# Designing a helical minibinder for a peptidoglycan-recognition protein

The surface this binder covers is a patchwork of helix, strand and loop, where aromatic and aliphatic side chains lie among charged groups and exposed backbone. It belongs to the target, a peptidoglycan-recognition protein from Rotaria. All structures and binding outcomes described here come from computation, and none is measured.

Target sequence: MLRKGPENVQEKPAKASCPTIINRSVWNAREPRDYSILSTPVPNVGIHHTTGPQCTTLDSCISITQYWQRFHIDTRNWSDIGYNFLVGGDGYVFEGRGWNYTGAHCDGYNPQSIGIGVIGDYTSIQPSKSLVNAVVSLITCGISFRFIQANYTLLGHWGYGITEYYMLYLNTSQSIQYCLPKSTTFSPK

Starting binder, 91 residues: MKEYTEEELKEMMEEMNKEVEAAVKEAVKEAGDDPNKLFAKLNQIKKEVMEDLMEKGLSEENLSVTFQQGMKVVQEVAKPLLEKFAEEEKQ

In silico complex, binder last:
């Protein structure tokens, strides 16, 4: 979570506030074909960029979120959009599979993780501070409500991820593991 | 998949660590004061490490252990520059 620098170390409880989450009905999500219950709190958080175009308005971010759902269901034959949440524009947060259902974003880790898809391609363009702040706020929310373990491990992706480096920028000692090309241990997507 | 002895895996990992360290030091040097350039270069190193390891025919477990070790080296070598960037952003 990005805050003003430390001034006083006196104990002040973090207010348990979550970003506004644009639920599935607002973006007209299709019903999932199937689902599995996610055992929370999860030890891992995956932060991936979706690739493809960025979005700047609520309407364009909705359209792109719908596109990724269609792609994951119809082209990849997955049960639903793969991410638990997506973040786009200046920090619009979309409910994908949500807090309670297993995602499809990191082979080997899906049943033990929350996956966050950052809409766009950030290989050469830095995500805005507002977008990064929304991601951090969502994770803090997840920790506060015990969906995510406080000492979570960040998941990067060996081939299609770059966002783990932007999170390292915020916490240079962040524990990181990586999604790998092959997984033998995890359930249907 | 090729079977490797523990000694062969250790030697492979030590050689990988040396090559990764050298590549990251060059990336840090070439990135200068540009965090985006650093991140793109680190991502390229990551992809090259995985491609190289996949050619060796490692078991899934050995691939995972070896790749994760290489990425730990990336993080450790880049850390001083990342800390510098983080301090500059606070100002």
């Amino acid at each position: 979570m990005l805050r003003k620098g430390p001034e006083n170390v006196q104990e002040k409880p973090a207010k348990a506030s979550c970003p506004t989450i644009i639920n599935r009905s607002v973006w007209n999500a299709r019903e999932p074909r199937d689902y599995s219950i996610l055992s929370t709190p999860v030890p891992n958080v995956g932060i991936h960029h979706t690739t493809g175009p960025q979005c700047t308005t609520l309407d364009s971010c909705i359209s792109i979120t719908q596109y990724w759902q269609r792609f994951h269901i119809d082209t990849r034959n997955w049960s639903d959009i793969g991410y638990n949440f997506l973040v786009g524009g200046d920090g619009y947060v979309f409910e994908g599979r949500g807090w309670n259902y297993t995602g499809a974003h990191c082979d080997g880790y899906n049943p033990q993780s929350i996956g966050i898809g950052v809409i766009g391609d950030y290989t050469s363009i830095q995500p805005s501070k507002s977008l990064v702040n929304a991601v951090v706020s969502l994770i803090t929310c997840g920790i506060s409500f015990r969906f995510i373990q406080a000492n979570y491990t960040l998941l990067g992706h060996w081939g299609y991820g770059i966002t783990e480096y932007y999170m390292l920028y915020l916490n240079t000692s962040q524990s990181i593991q990586y999604c790998l090309p092959k997984s033998t241990t995890f359930s249907p997507k | 998949m090729k079977e490797y002895t523990e000694e062969e895996l250790k030697e492979m990992m030590e050689e990988m660590n040396k090559e990764v360290e050298a590549a990251v030091k060059e990336a840090v040097k070439e990135a200068g004061d540009d965090p985006n350039k650093l991140f793109a270069k680190l991502n390229q190193i990551k992809k090259e490490v995985m491609e190289d390891l996949m050619e060796k025919g490692l078991s899934e477990e050995n691939l995972s252990v070896t790749f994760q070790q290489g990425m730990k080296v990336v993080q450790e070598v880049a850390k001083p520059l990342l800390e510098k960037f983080a301090e500059e952003e606070k100002q």

At the start, the binder meets the target with helices 2 and 3. Each step mutates the parent sequence, meaning the best design so far, and mutated positions always belong to the binder.

## The face formed by helices 2 and 3

What does E to L at position 83, late in helix 3, do?

Computed binding goes down, so the parent sequence stays. The glutamate has no steady target contact, whereas the leucine rests on target L168. Binder K47 also gains contact with target W158, and binder Q75 with target I176. These gains do not explain the result: a busier interface need not be a better one.

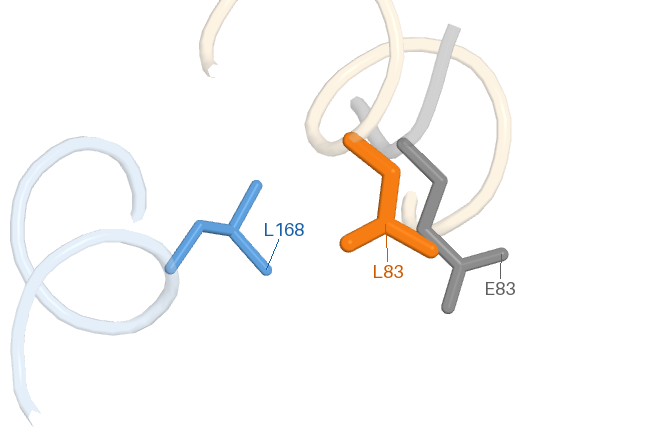
E to L at position 83 beside target L168, with the old binder laid onto the new pose, the old side chain gray, the new one orange and the target blue. Dashes in these pictures mark polar contacts in a single prediction; a bond that most other predictions lack is treated as absent in the text.

How does helix 3 respond to S to K at position 64, F to K at position 67 and Q to M at position 68?

Predicted affinity falls sharply, and the set is dropped. In the parent sequence, F67 lies against target W158 and Y178, Q68 hydrogen-bonds to the backbone of target Y178, and S64 only grazes target L180. The variant cannot be placed reliably, so its contacts are unknown. Putting a charge against aromatic rings in place of phenylalanine may be costly, but this step cannot separate the mutations.

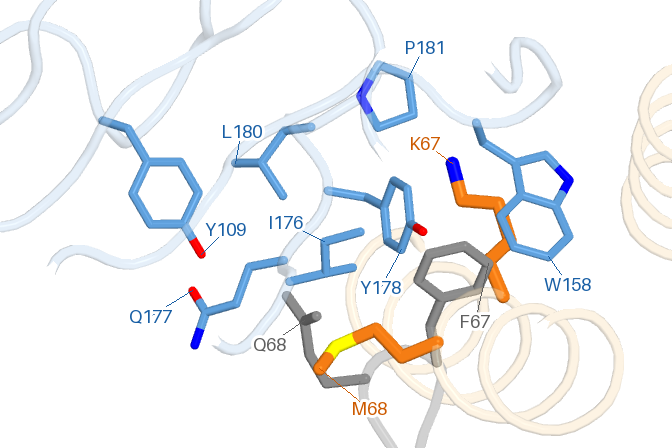
F to K at position 67 and Q to M at position 68, near target W158, Q177 and Y178.

What follows from F to D at position 39, E to F at position 60 and E to K at position 89?

Together they are predicted to be very harmful, and none is kept. Originally, binder F39 on helix 2 meets target Y165. On helix 3, E60 touches target K182 and E89 forms a salt bridge with target K129. No dependable pose emerges for the variant. Plausibly, losing an aromatic contact and removing acids from beside target lysines both contribute.

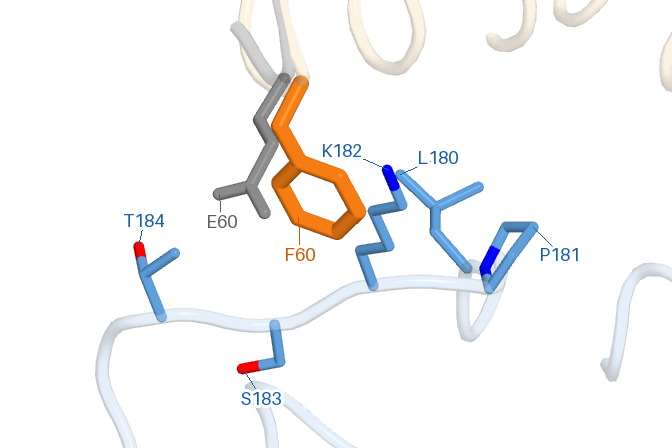
E to F at position 60 near target P181 and K182, with the variant laid onto the earlier pose.

Suppose the mutations are L to Y at position 42, K to W at position 47 and F to E at position 85. What then?

The combination is expected to hurt and is set aside. Binder K47 only brushes target W158 and G159, while the tryptophan spreads over target W158, Y160, F186 and P188. Positions 42 and 85 have no steady contact before or after. However, binder E89 loses its salt bridge to target K129. That loss, or strain within the binder, may outweigh the new packing.

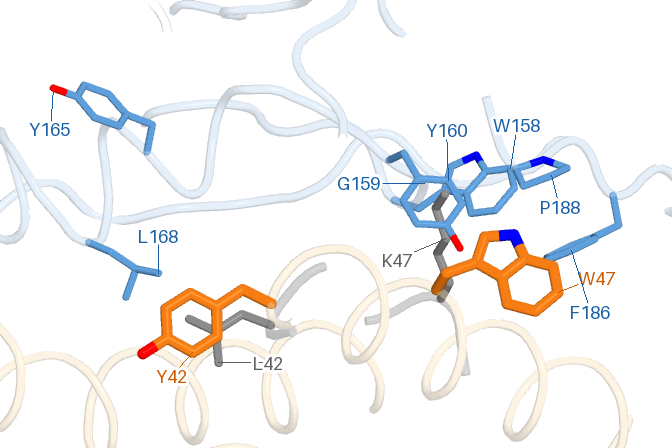
K to W at position 47 and L to Y at position 42, with target W158, Y160, F186 and P188.

What is the effect of N to S at position 43, K to G at position 46 and E to A at position 83?

Computed binding goes down steeply, leaving the parent sequence unchanged. Binder N43 and E83 have little or no contact to lose. Binder K46, on helix 2, pairs with target E164, hydrogen-bonds to the backbone of target H157 and leans on target Y178. Glycine offers none of this and tends to loosen helices, making it the likeliest cause, although the variant has no trustworthy pose to inspect.

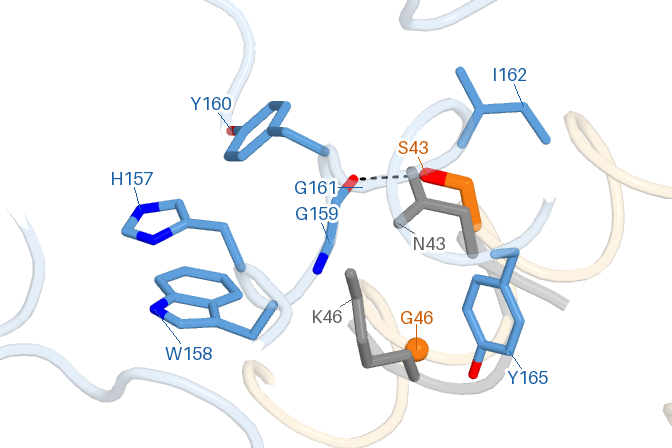
N to S at position 43 and K to G at position 46, beside target residues H157 through I162.

## Along helix 3

How does the binder fare with N to E at position 62, Q to N at position 68 and E to L at position 89?

Predicted affinity rises, and all three enter the parent sequence. Position 62 still has no steady target contact. The shorter amide at 68 keeps its hydrogen bond to the backbone of target Y178 and its contact with target Q177. Binder L89 gives up the salt bridge to target K129 but stays against target Y169. Leucine may suit that ring, though no single mutation can take the credit.

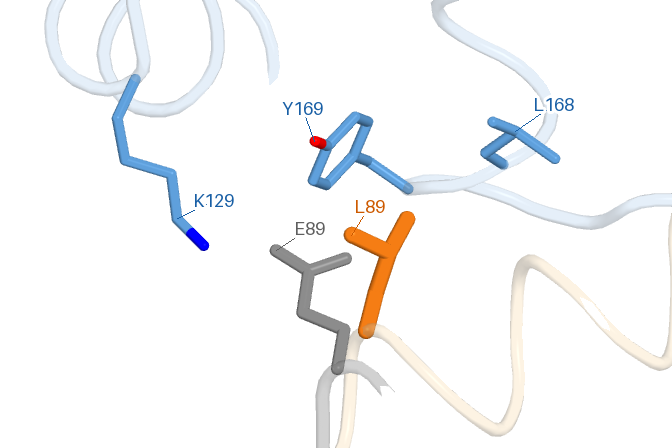
E to L at position 89, with target K129, L168 and Y169.

What about V to W at position 74 alone?

This mutation is predicted to be helpful and is carried forward. Valine makes no lasting contact, but tryptophan reaches target E164 and M167 and hydrogen-bonds to target Y178. Its large ring probably fills open space while offering an NH donor. Binder L42 also gains contact with target E164, and binder F85 with target L168.

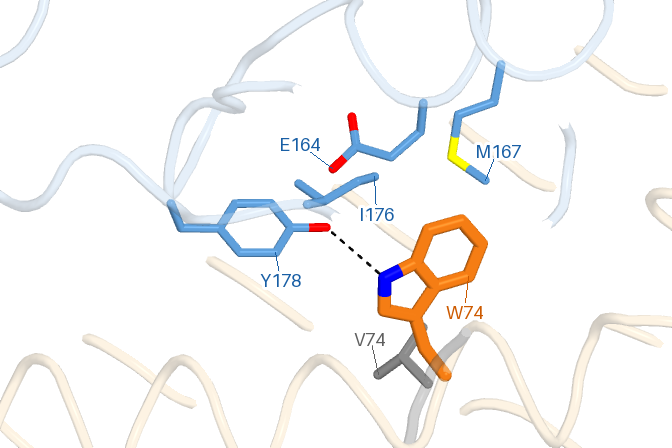
V to W at position 74, among target E164, M167, I176 and Y178.

## The target's loops and the binder's tip

Where do N to S at position 43, Q to K at position 44 and K to M at position 90 lead?

Predicted affinity falls a long way, so they are discarded. Binder S43 keeps the asparagine's contact with target Y160 and adds a hydrogen bond to the backbone of target G161. Binder M90, at the end of helix 3, newly reaches target K129 and Y169, while position 44 remains unengaged. Elsewhere, binder W74 loses its hydrogen bond to target Y178, and binder L42 and Q75 lose packing. Gains at the edge may come at the center's expense.

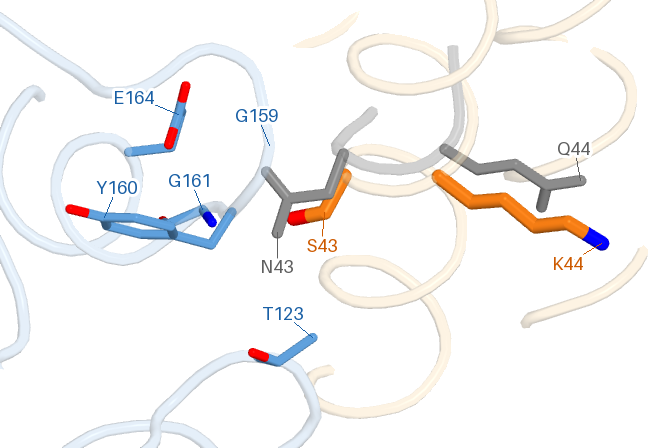
N to S at position 43 and Q to K at position 44, near target Y160 and G161.

What does N to S at position 43 do by itself?

It is expected to hurt and is not kept. Serine again touches target Y160, as asparagine does, and adds the bond to the backbone of target G161. The contacts give no clear reason for the decline. One possibility is that this hydrogen bond does not repay the cost of displacing water.

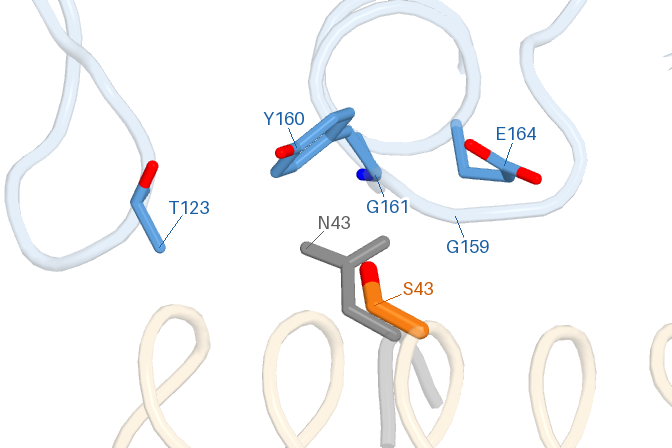
N to S at position 43, with target T123, Y160 and G161.

How does M to E at position 54, further along helix 2, turn out?

Computed binding goes down, and methionine stays. It sits against target P181, which glutamate hardly reaches. A proline ring presents a nonpolar surface that probably suits methionine better than a carboxylate. Other contacts move too: binder Q75 trades a backbone hydrogen bond at target Q174 for one at target I176.

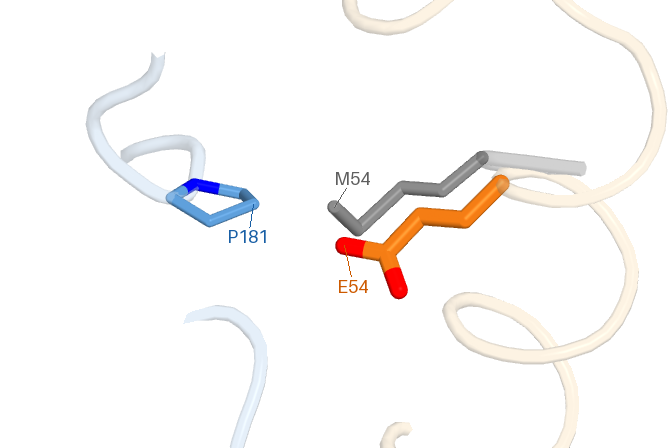
M to E at position 54 beside target P181.

What happens when N to S at position 43 comes with K to A at position 56 and K to M at position 90?

The trio is predicted to be very harmful, and the parent sequence stands. Binder S43 bonds to the backbone of target G161 but no longer lies against target Y160. Position 56 makes no steady contact either way, and binder M90 only skims target Y169. These small differences leave the size of the drop unexplained.

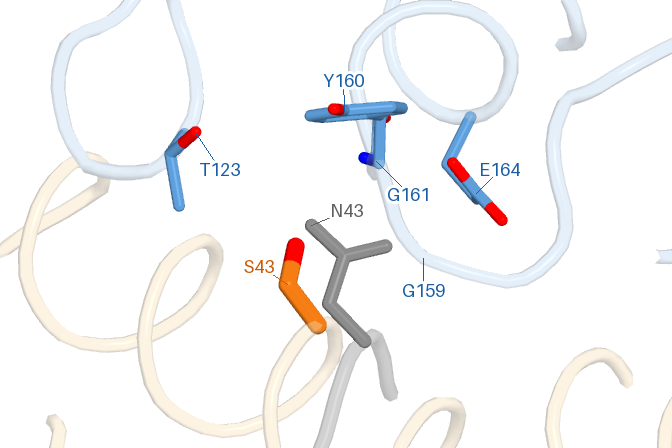
N to S at position 43, near target G159, Y160 and G161.

## Around target W158, Y178 and the E164 helix

What comes of F to M at position 67, on helix 3?

Predicted affinity falls sharply, so phenylalanine is retained. Its ring contacts target W158 and Y178, whereas the methionine variant finds no convincing pose. Because this mutation stands alone, it suggests that hydrophobicity is not enough here and that a flat, rigid ring matters. The earlier variant with lysine at this position fits that reading.

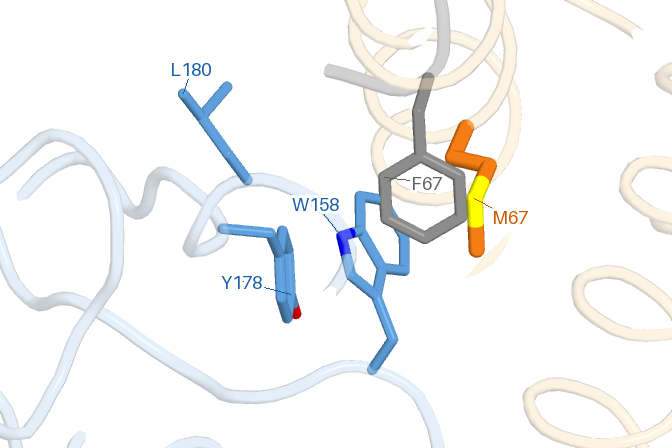
F to M at position 67, with target W158, Y178 and L180.

And N to S at position 43 with Q to F at position 75 and K to M at position 90?

Computed binding goes up, and this becomes the parent sequence. Binder Q75 touches target M167 and bonds to the backbone of target Q174; phenylalanine instead covers target E164, M167 and L168. The pose shifts. Binder S43 now bonds to the backbone of target T123, binder M90 nestles against target K129, V132 and Y169, and binder P35 and N36 gain contacts at target Q126.

Since the mutations at 43 and 90 also appear together in variants with much lower predicted affinity, F75 may favor a pose in which they fit. It is never tested alone, so this remains an inference.

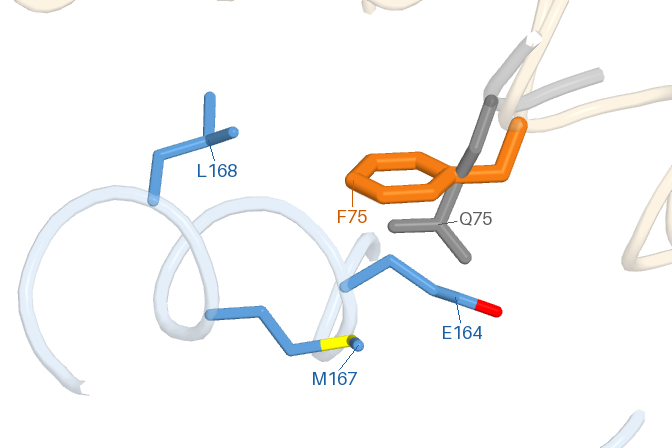
Q to F at position 75 beside target E164, M167 and L168, with the old binder laid onto the new pose.

What results from K to R at position 46, K to A at position 79 and M to S at position 90?

These are expected to hurt badly and are dropped. In the parent sequence, K46 pairs with target E164, bonds to the backbone of target G161 and touches target W158. Binder K79 rests on target L168, and binder M90 on target V132 and Y169. The variant's placement is uncertain. Arginine keeps the charge but may fit poorly, and the shorter side chains at 79 and 90 could equally be responsible.

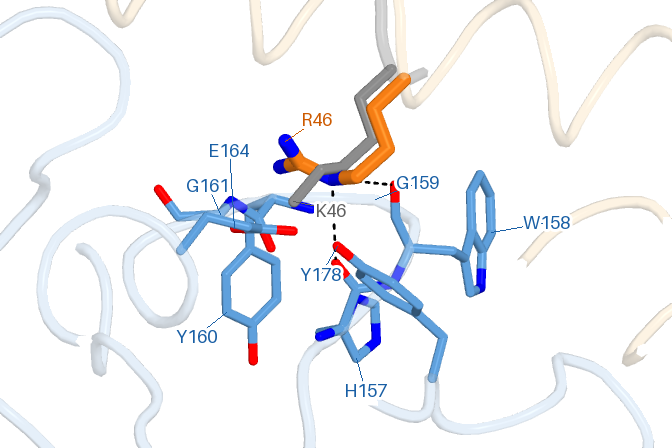
K to R at position 46, among target W158, G161 and E164.

How do K to M at position 46, L to K at position 82 and Q to M at position 91 compare with the parent sequence?

Computed binding goes far down, so none is adopted. With no reliable pose, only the old contacts offer clues. Methionine cannot reproduce binder K46's salt bridge or side-chain hydrogen bond, and lysine at 82 brings charge where leucine meets target Y165. Binder Q91 scarcely reaches target K129, so it seems the least likely cause.

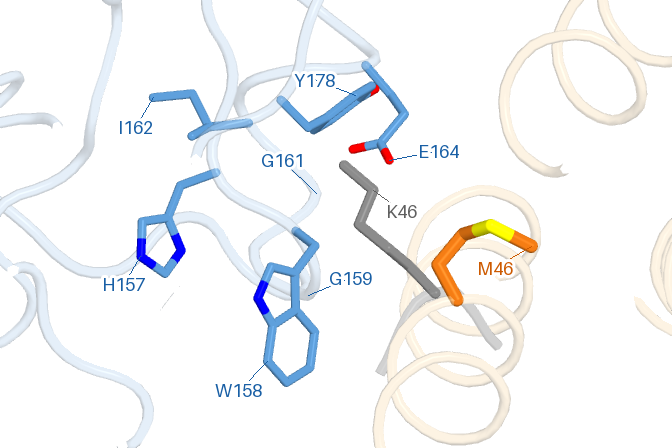
K to M at position 46, with target W158, G161, E164 and Y178.

What do S to Y at position 64, W to H at position 74 and F to H at position 75 bring?

Predicted affinity falls, and the parent sequence is kept. Binder Y64 reaches further than serine, hydrogen-bonding to target Y109 and Q177. But binder H74 loses the tryptophan's contacts with target I162 and E164, and binder H75 merely grazes target L168. The smaller, more polar rings probably cover this patch too poorly for the tyrosine to compensate.

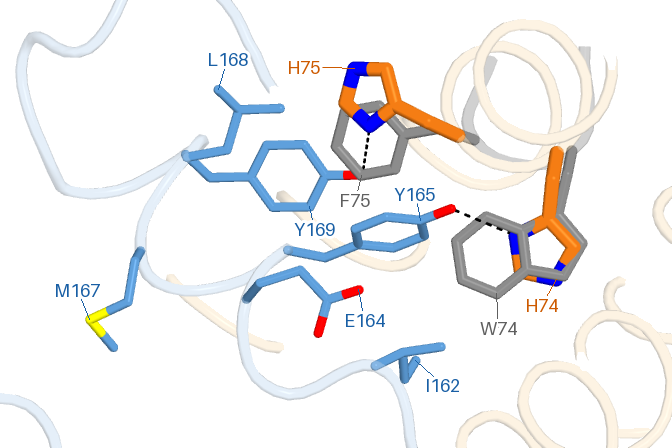
F to H at position 75 and W to H at position 74, near target I162, E164, M167 and L168.

## The whole interface

The best design overall is: MKEYTEEELKEMMEEMNKEVEAAVKEAVKEAGDDPNKLFAKLSQIKKEVMEDLMEKGLSEEELSVTFNQGMKVWFEVAKPLLEKFAEELMQ

Its predicted affinity is far above that of the start, and its interface is modelled with confidence. It carries S43, E62, N68, W74, F75, L89 and M90.

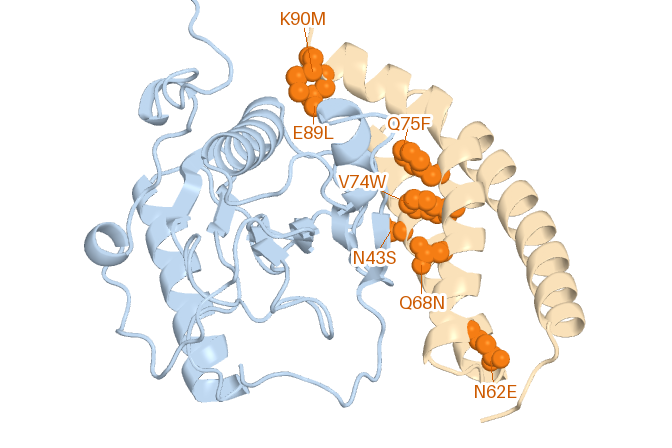
The final complex, with the target pale blue, the binder pale orange and the side chains that differ from the start as orange spheres.

The predictions favor an aromatic center on helix 3: phenylalanine at 67 against target W158 and Y178, tryptophan at 74 against target I162 and E164, and phenylalanine at 75 against target M167 and L168. Single mutations support binder F67 and W74, as well as binder M54 on target P181. Lysine at 46 appears to supply the charged partner for target E164, although every replacement comes with other mutations.

Around this center, the favored design lays binder F39 across target S124 to P127, I162 and Y165, and uses nonpolar side chains at 82, 89 and 90 near target Y165, K129 and Y169. Binder S43 and M90 are favored only in the shifted pose, alongside F75.

The predictions argue against shrinking the central rings, replacing binder K46, or putting charges in place of the nonpolar side chains that meet the target. Nor do they reliably reward added contacts, especially when established ones are lost in exchange.